The target is a DUF2812 domain-containing protein from Clostridium beijerinckii, or possibly one domain of it. The binder is a nanobody, and each chain is numbered sequentially, without an antibody numbering scheme.

Target: MFGTKYIMSKGLSFAEYEEMQMLSEYASRGWKLEKFAFMGYKLKKAEPEKLQYALDYRINPDEEYFSYFNEAGWTNVCSIGNIIHIFSAPEGTKKFILIMILK

Starting binder: QVQLQESGGGLVQAGGSLRLSCAASGGISSSYDMAWFRQAPGKAREFAAGINAEDGDLDYEDSVKGRFTISRDNAKNTMYLQMNSLKPEDTAVYYCAAVRIPFNPFQGPAEGIQYWGKGTQVTVSS

The site spans target strands and loops, including hydrophobic M8, L12, F38, M39 and I80 and positively charged K35 and K42. Each trial mutates the incumbent, the best binder so far. All structures and outcomes here come from computation, with nothing measured by experiment.

Q: In trial 1, binder L58 hydrogen-bonds through its backbone to target K42, and binder G112 grazes target M39. May I ask whether L58V with G112D reduces the predicted hold?

A: Yes, the predicted hold is reduced. Neither new residue keeps a steady contact, the pose shifts, and binder D33 and F37 leave target F38. Disturbed packing there may be the cost, though neither mutation can be singled out.

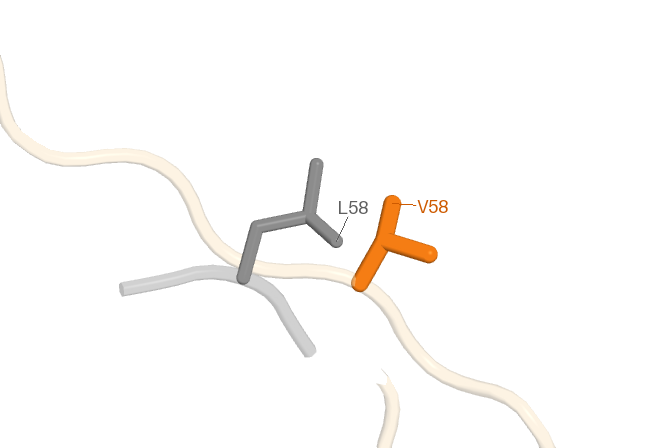
L58V has no target residue near enough to draw; close-ups show old side chains in gray, new ones in orange and target residues in blue. The close-ups each come from a single predicted structure, whose polar contacts are dashed; the description keeps to bonds found in a majority of the models.

Q: In trial 2, binder V99 rests against target F38 and M39, while binder F106 contacts target L12, S13 and I84 and hydrogen-bonds to S13. Do V99A and F106Y render the binder less effective?

A: No, it is predicted to be about equally effective, and the incumbent stays. Binder A99 keeps both partners, but in a shifted pose Y106 only brushes target S13 and Y57. Gains elsewhere, including a salt bridge from binder D59 to target K35, may compensate.

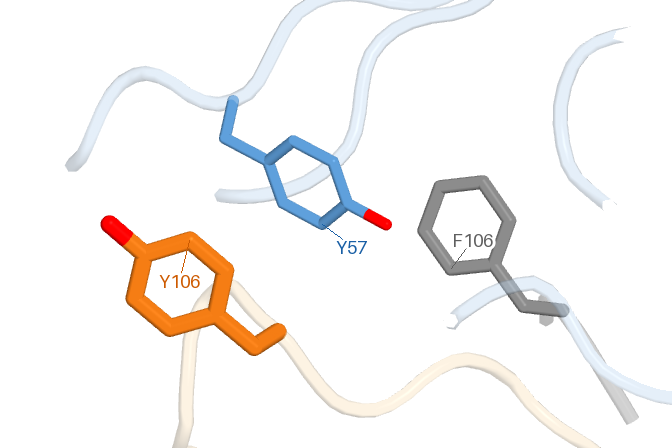
F106Y is shown with target Y57, the old binder laid onto the new pose.

Q: In trial 3, binder P105 touches target L12 and I84, with a backbone hydrogen bond to L12, and binder Q107 skims target G11 and M39. Would P105I with Q107Y bind any differently from the incumbent?

A: Yes, more strongly by prediction, and both mutations carry forward. The pose shifts, with binder I105 keeping the backbone bond and nestling against target S9, L12, F36 and M39. Binder Y107 makes only glancing contact. Isoleucine's broader hydrophobic packing is a plausible reason, but it is not tested alone.

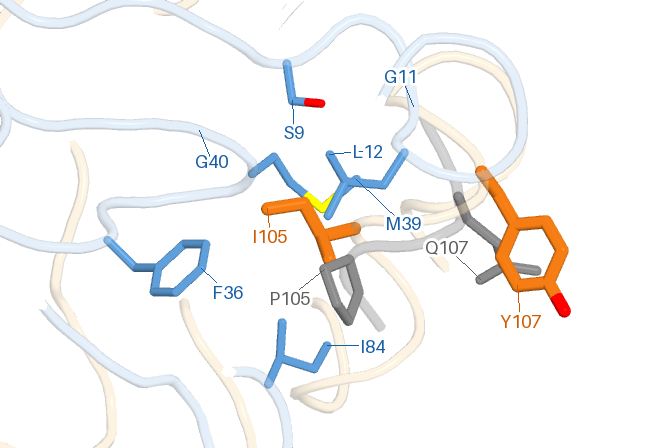
P105I and Q107Y appear among target S9, G11, L12, F36 and M39.

Q: In trial 4, binder P102 contacts target I80 and I83, binder P109 meets target M8, and binder I113 lies against target F38 and M39. Is the P102V, P109K, I113V variant a stronger binder?

A: No, it is predicted to be far weaker. No reliable pose emerges, so contacts cannot explain the result. Removing two prolines may loosen CDR3, the binding loop that carries all three positions.

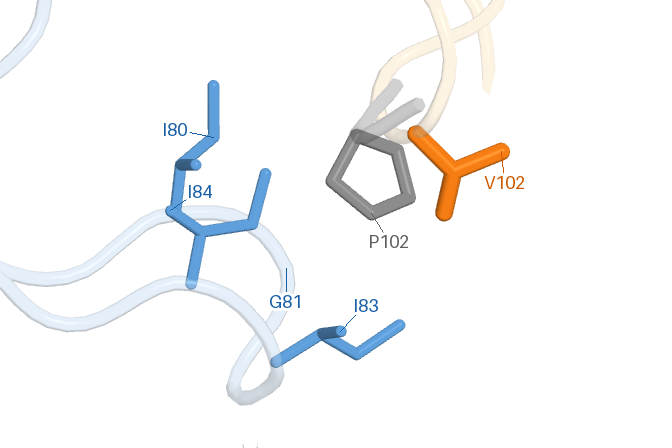
P102V is shown with target I80, G81, I83 and I84.

Q: In trial 5, binder N104 in CDR3 only brushes target M39. So, N104G: good idea or bad idea for binding?

A: Good idea: predicted affinity rises, making this the incumbent. Glycine still just brushes M39, but binder I105 adds target G40 and Y41, and binder P109 adds target K10, although some other contacts lapse. Glycine's small size or backbone freedom probably lets its neighbors settle more closely.

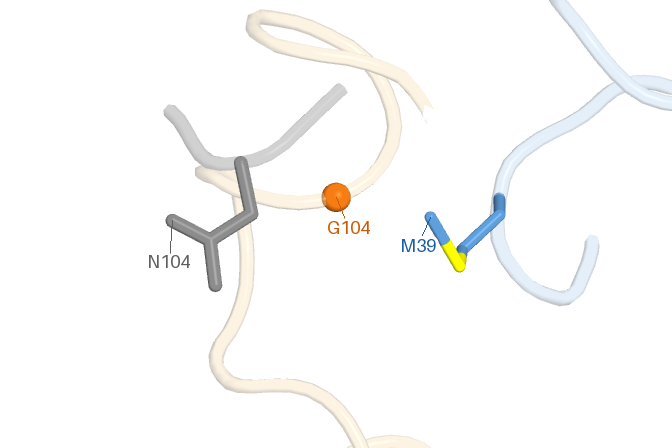
N104G appears beside target M39.

Q: In trial 6, binder V99 touches target F38 and M39, and binder I105 contacts target S9, L12, F36, G40, Y41 and I80. Might V99A with I105P reduce the hold?

A: Yes, the computed hold is reduced. Binder A99 keeps its partners. P105 retains the backbone bond to target L12, adds one to S9 and touches M39 and I80, but loses most of isoleucine's packing. Together with trial 3, this suggests isoleucine fills the spot better.

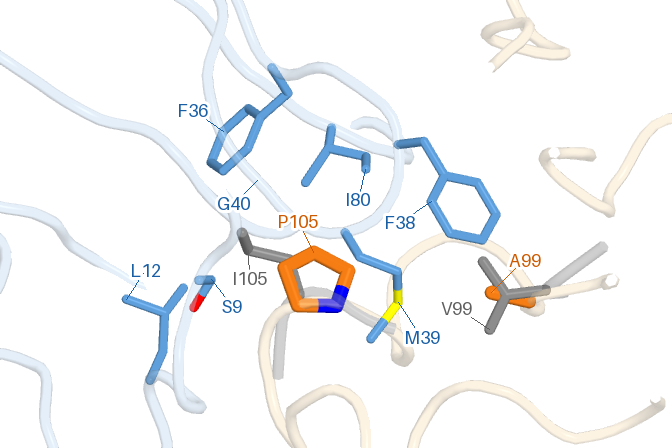
I105P and V99A are shown with target S9, L12, F36, F38, M39 and I80.

Q: In trial 7, binder P109 sits against target M8, K10 and M39. Does P109A render the binder less effective?

A: Yes, less effective in the prediction. Alanine merely grazes target M8 and M39. This lone mutation shows that proline matters here, probably because its ring supplies nonpolar surface and restrains the loop.

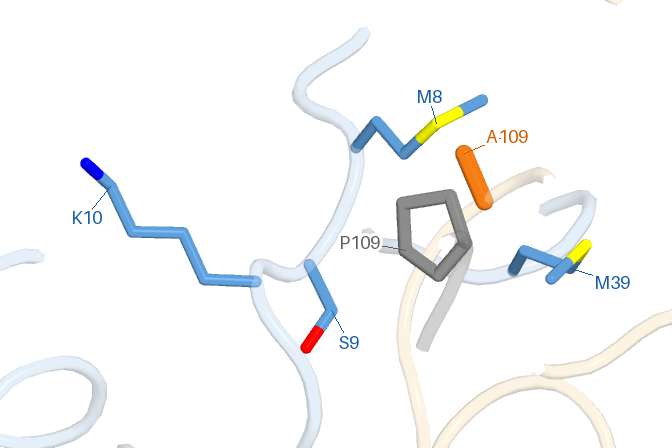
P109A appears with target M8, S9, K10 and M39.

Q: In trial 8, binder D33 in CDR1 touches target F38, binder G108 skims target S9 to G11 and M39, and binder P109 meets target M8, K10 and M39. Would D33G, G108S and P109V change binding?

A: Yes, the variant is expected to bind far more weakly. Its placement is too uncertain to read contacts from. Losing proline may contribute, as in trial 7, but the three effects cannot be separated.

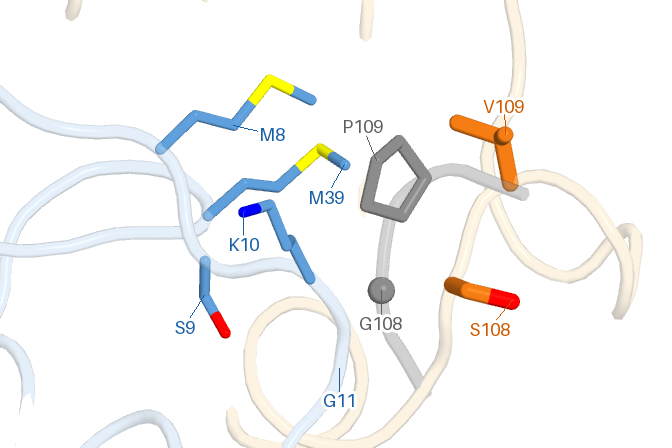
P109V and G108S are shown with target M8, S9, K10, G11 and M39.

Q: In trial 9, binder D57 in CDR2 forms a salt bridge with target K35, and binder G104 lightly touches target M39. Is the D57Q, G104V variant stronger than the incumbent?

A: No, it is modelled as far weaker. Binder Q57 offers K35 only a hydrogen bond, V104 presses on target M39, and binder E54 loses target I80 and G81. Lost charge pairing and a stiffer loop could both contribute.

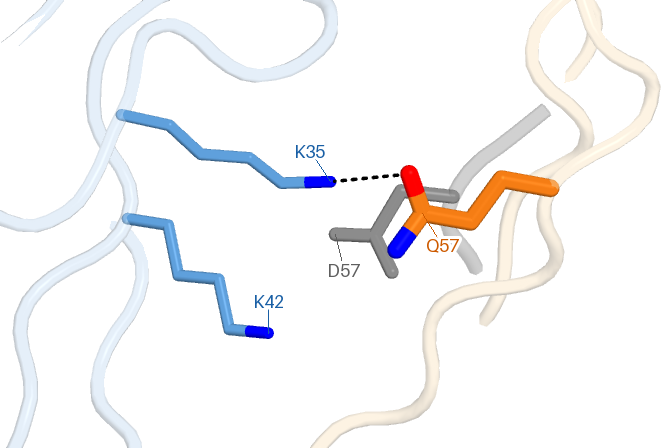
D57Q appears with target K35 and K42.

Q: In trial 10, binder L58 grazes target K42, and binder V99 touches target F38 and M39. Binder F106 hydrogen-bonds to the backbone of target L12 and S13 and leans on S13 and Y57. How about L58A, V99A and F106Y: good idea or bad?

A: Good idea: computed affinity rises, and all three enter the incumbent. Binder A58 and Y106 keep their predecessors' contacts, while A99 retains only target F38. Binder N52 gains a hydrogen bond to the target F36 backbone, and binder D59 reaches target A37. The mutated residues' own contacts do not explain the gain. Two of these mutations were neutral together in trial 2, so L58A or the changed CDR3 may matter.

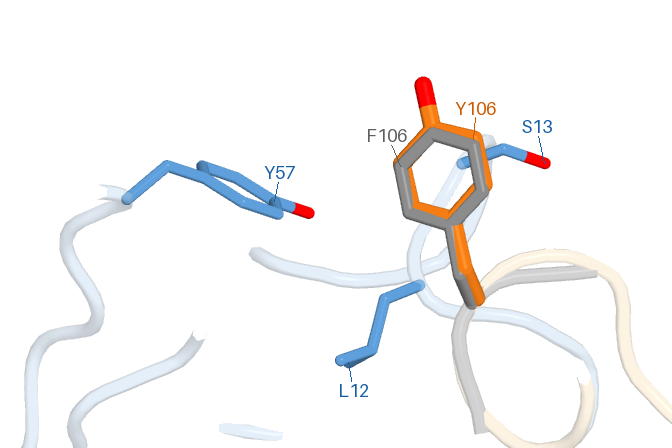
F106Y is shown with target L12, S13 and Y57.

Q: In trial 11, binder D55 in CDR2 forms a salt bridge with target K35. May I ask whether D55E reduces the hold?

A: No, the predicted hold is essentially unaffected, and the incumbent keeps D55. Glutamate preserves the bridge, though binder N52 loses its bond to target F36. Charge seems to matter more here than length.

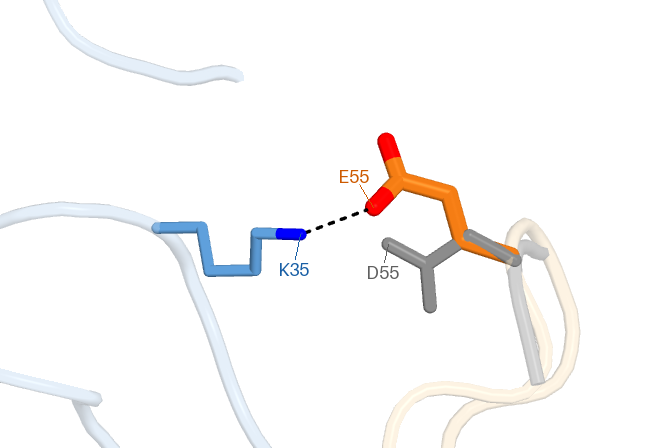
D55E appears beside target K35.

Q: In trial 12, binder A35 in CDR1 contacts target F38, binder A58 brushes target K42, and binder I113 touches target F38 and M39. Do A35L, A58Q and I113F render the binder less effective?

A: Yes, far less effective by prediction. Binder L35 reaches target F38 and M39, binder F113 keeps only M39, and binder Q58 stays peripheral. Binder F37 loses target F38, suggesting that larger side chains crowd the space around that ring.

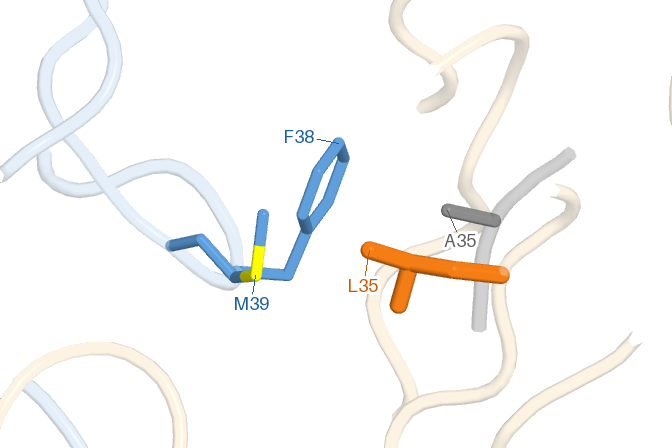
A35L is shown with target F38 and M39.

Q: In trial 13, binder D55 pairs with target K35, and binder G108 skims target S9 to G11 and M39. Would D55S with G108T bind any differently?

A: Yes, much more weakly in the model. Binder S55 has no steady contact, T108 meets target F14, and binder framework residue F47 loses target M8 and F38. The missing charge and added bulk beside the target loop are both plausible causes.

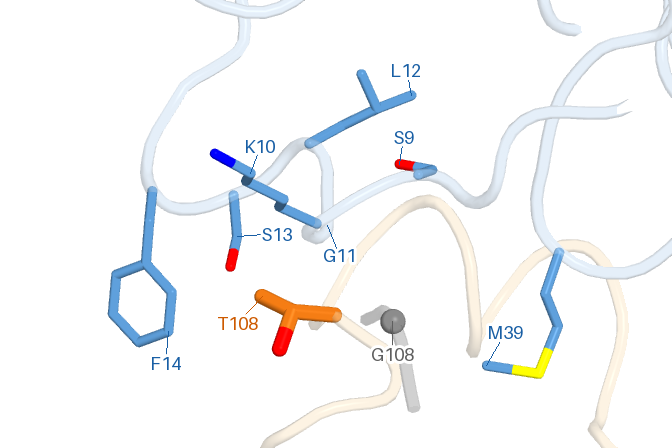
G108T appears with target S9 through F14 and M39.

Q: In trial 14, binder I101 touches target I80, binder Y106 leans on target S13 and Y57, and binder P109 meets target M8, K10 and M39. Is the I101S, Y106Q, P109W variant stronger?

A: No, it is predicted to be weaker. Binder Q106 keeps the backbone bonds and hydrogen-bonds to target Y57, but binder S101 only grazes target I80, and binder W109 retains just target M8. Thinner hydrophobic packing probably outweighs the new bond.

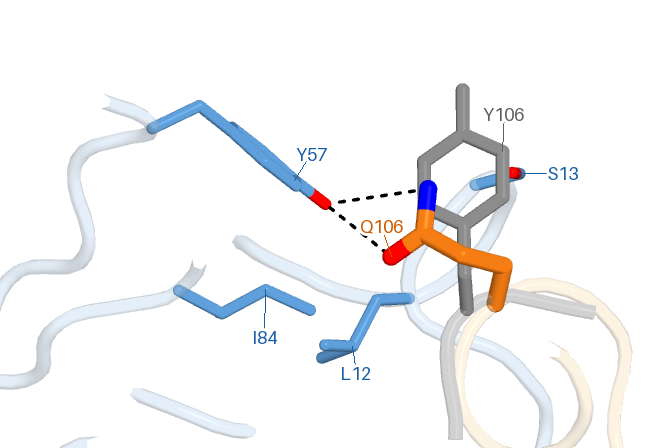
Y106Q is shown with target L12, S13, Y57 and I84.

Q: In trial 15, binder Y106 bonds to target L12 and S13, while binder G108 and P109 lie along target M8 to G11 and M39. So, Y106D, G108L and P109K: good idea or bad?

A: Bad idea: predicted binding drops sharply. The pose shifts, the backbone bonds from position 106 vanish, and all three new residues only brush the target around S13. Added charge and bulk may keep this stretch of CDR3 from seating.

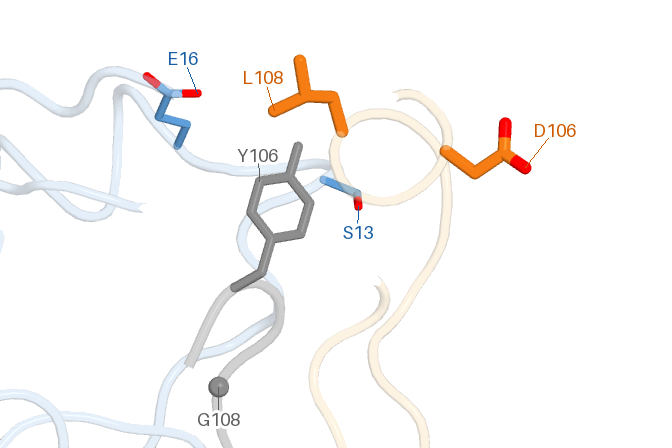
Y106D and G108L appear with target S13 and E16, the old binder laid onto the new pose.

Q: In trial 16, binder G50 in CDR2 makes faint contact with target F38. Might G50E reduce the hold?

A: Yes, the modelled hold is greatly reduced. Glutamate contacts target A37 and F38 and hydrogen-bonds to the F38 backbone, yet binder F47 loses target M8 and F38, and binder N52 loses target F36. Glycine apparently leaves room that a long, charged side chain takes away, so local gains come at the neighbors' expense.

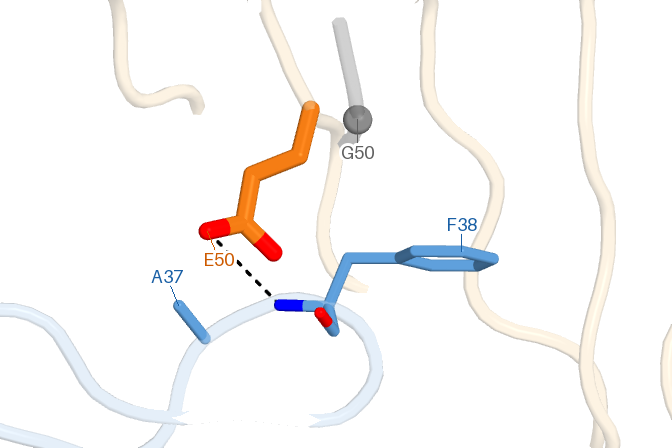
G50E is shown with target A37 and F38.

Q: In trial 17, binder D55 pairs with target K35, binder D59 pairs with target K42 and touches Y6 and A37, and binder Y106 engages target L12, S13 and Y57. Do D55L, D59E and Y106F render the binder less effective?

A: Yes, less effective as computed. Binder E59 keeps its salt bridge and F106 keeps tyrosine's contacts, but L55 only rests against target K35, and binder D57 loses its bridge to target K42. Reduced charge pairing is the likeliest explanation, though no mutation is isolated.

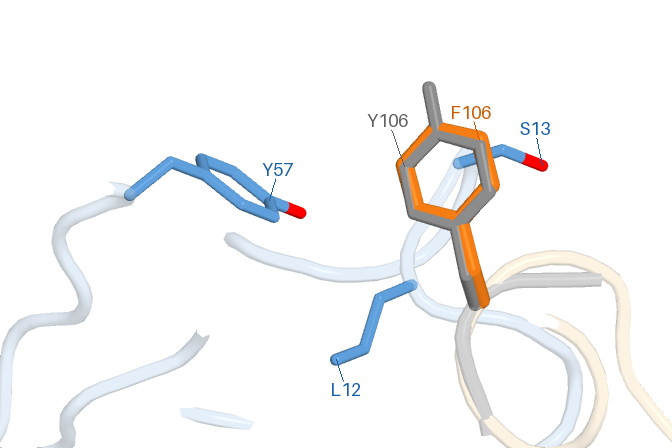
Y106F appears with target L12, S13 and Y57.

Q: In trial 18, binder I101 contacts target I80, binder Y106 leans on target S13 and Y57, and binder Y107 skims target K10, G11 and S13. Would I101G, Y106R and Y107W change binding?

A: Yes, predicted binding is far weaker. Binder G101 loses steady contact, R106 keeps the backbone bonds and target Y57, and binder W107 settles against target S13 and F14. Binder D59 loses packing with target A37 and K42. As in trial 14, losing isoleucine and tyrosine together may cost useful nonpolar contact.

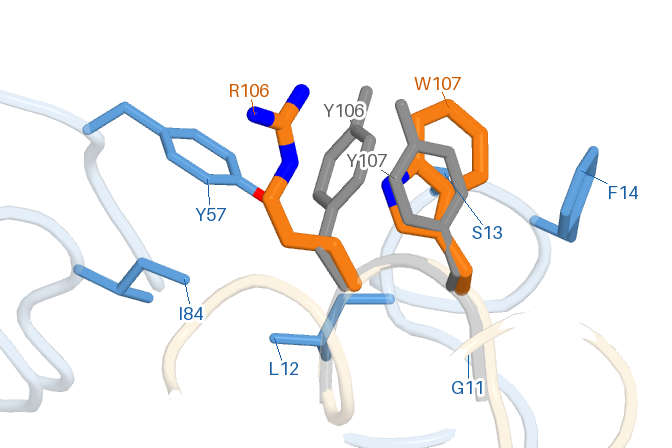
Y106R and Y107W are shown with target L12, S13, F14 and Y57.

Q: In trial 19, binder P102 rests against target I83 and I84, and binder G108 grazes target S9 to G11 and M39. Is the P102F, G108F variant stronger than the incumbent?

A: No, it is expected to be far weaker. In a shifted pose, binder F102 has no steady partner, F108 contacts target S9 and F36, and binder F47 loses target M8 and F38. The bulky rings probably do not fit the incumbent's arrangement.

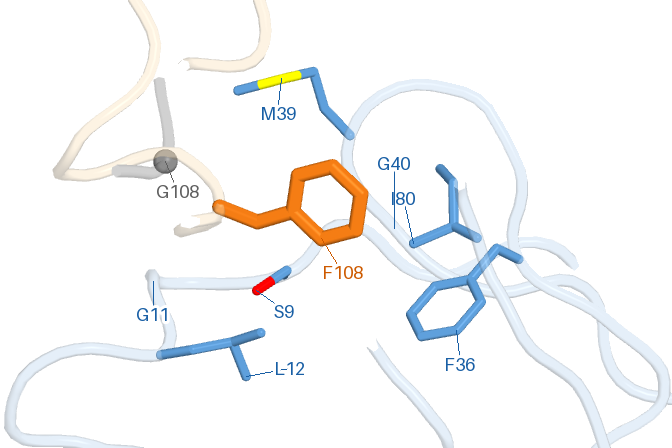
G108F appears with target S9, G11, L12, F36 and M39.

The best design overall comes from trial 10 and carries L58A, V99A, N104G, P105I, F106Y and Q107Y. It is predicted to bind far better than the start, with a confidently modelled interface.

Final binder: QVQLQESGGGLVQAGGSLRLSCAASGGISSSYDMAWFRQAPGKAREFAAGINAEDGDADYEDSVKGRFTISRDNAKNTMYLQMNSLKPEDTAVYYCAAARIPFGIYYGPAEGIQYWGKGTQVTVSS

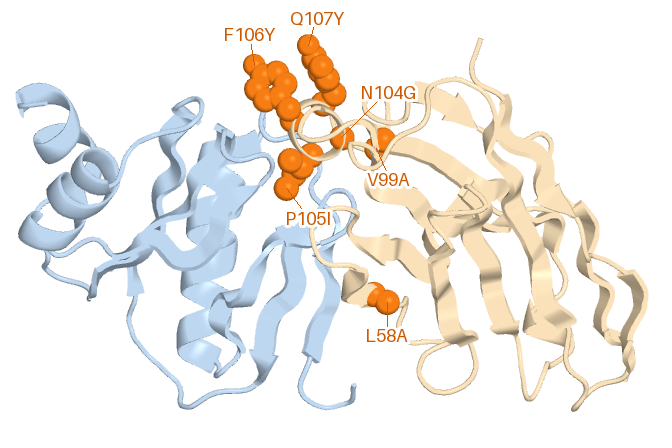
The whole final complex shows the target in pale blue, the binder in pale orange and side chains that differ from the start as orange spheres.

The predictions favor a binder that surrounds target F38 with its own D33, A35, F37, F47, A99 and I113, while glycine at 50 leaves room. They also favor acidic side chains at binder 55, 57 and 59, facing target K35 and K42; either aspartate or glutamate serves at 55.

In the binder's CDR3, they favor nonpolar I101 and P102 against target I80, I83 and I84, then a flexible glycine at 104 and a well-packed isoleucine at 105. An aromatic residue suits position 106, whose backbone bonds to target L12 and S13, and proline suits 109, against target M8, K10 and M39.

They disfavor neutralizing the CDR2 acids, crowding target F38 and replacing binder P109. Every variant that enlarges binder G108 is also predicted to bind far more weakly, although always alongside other mutations, so glycine is the safer choice there.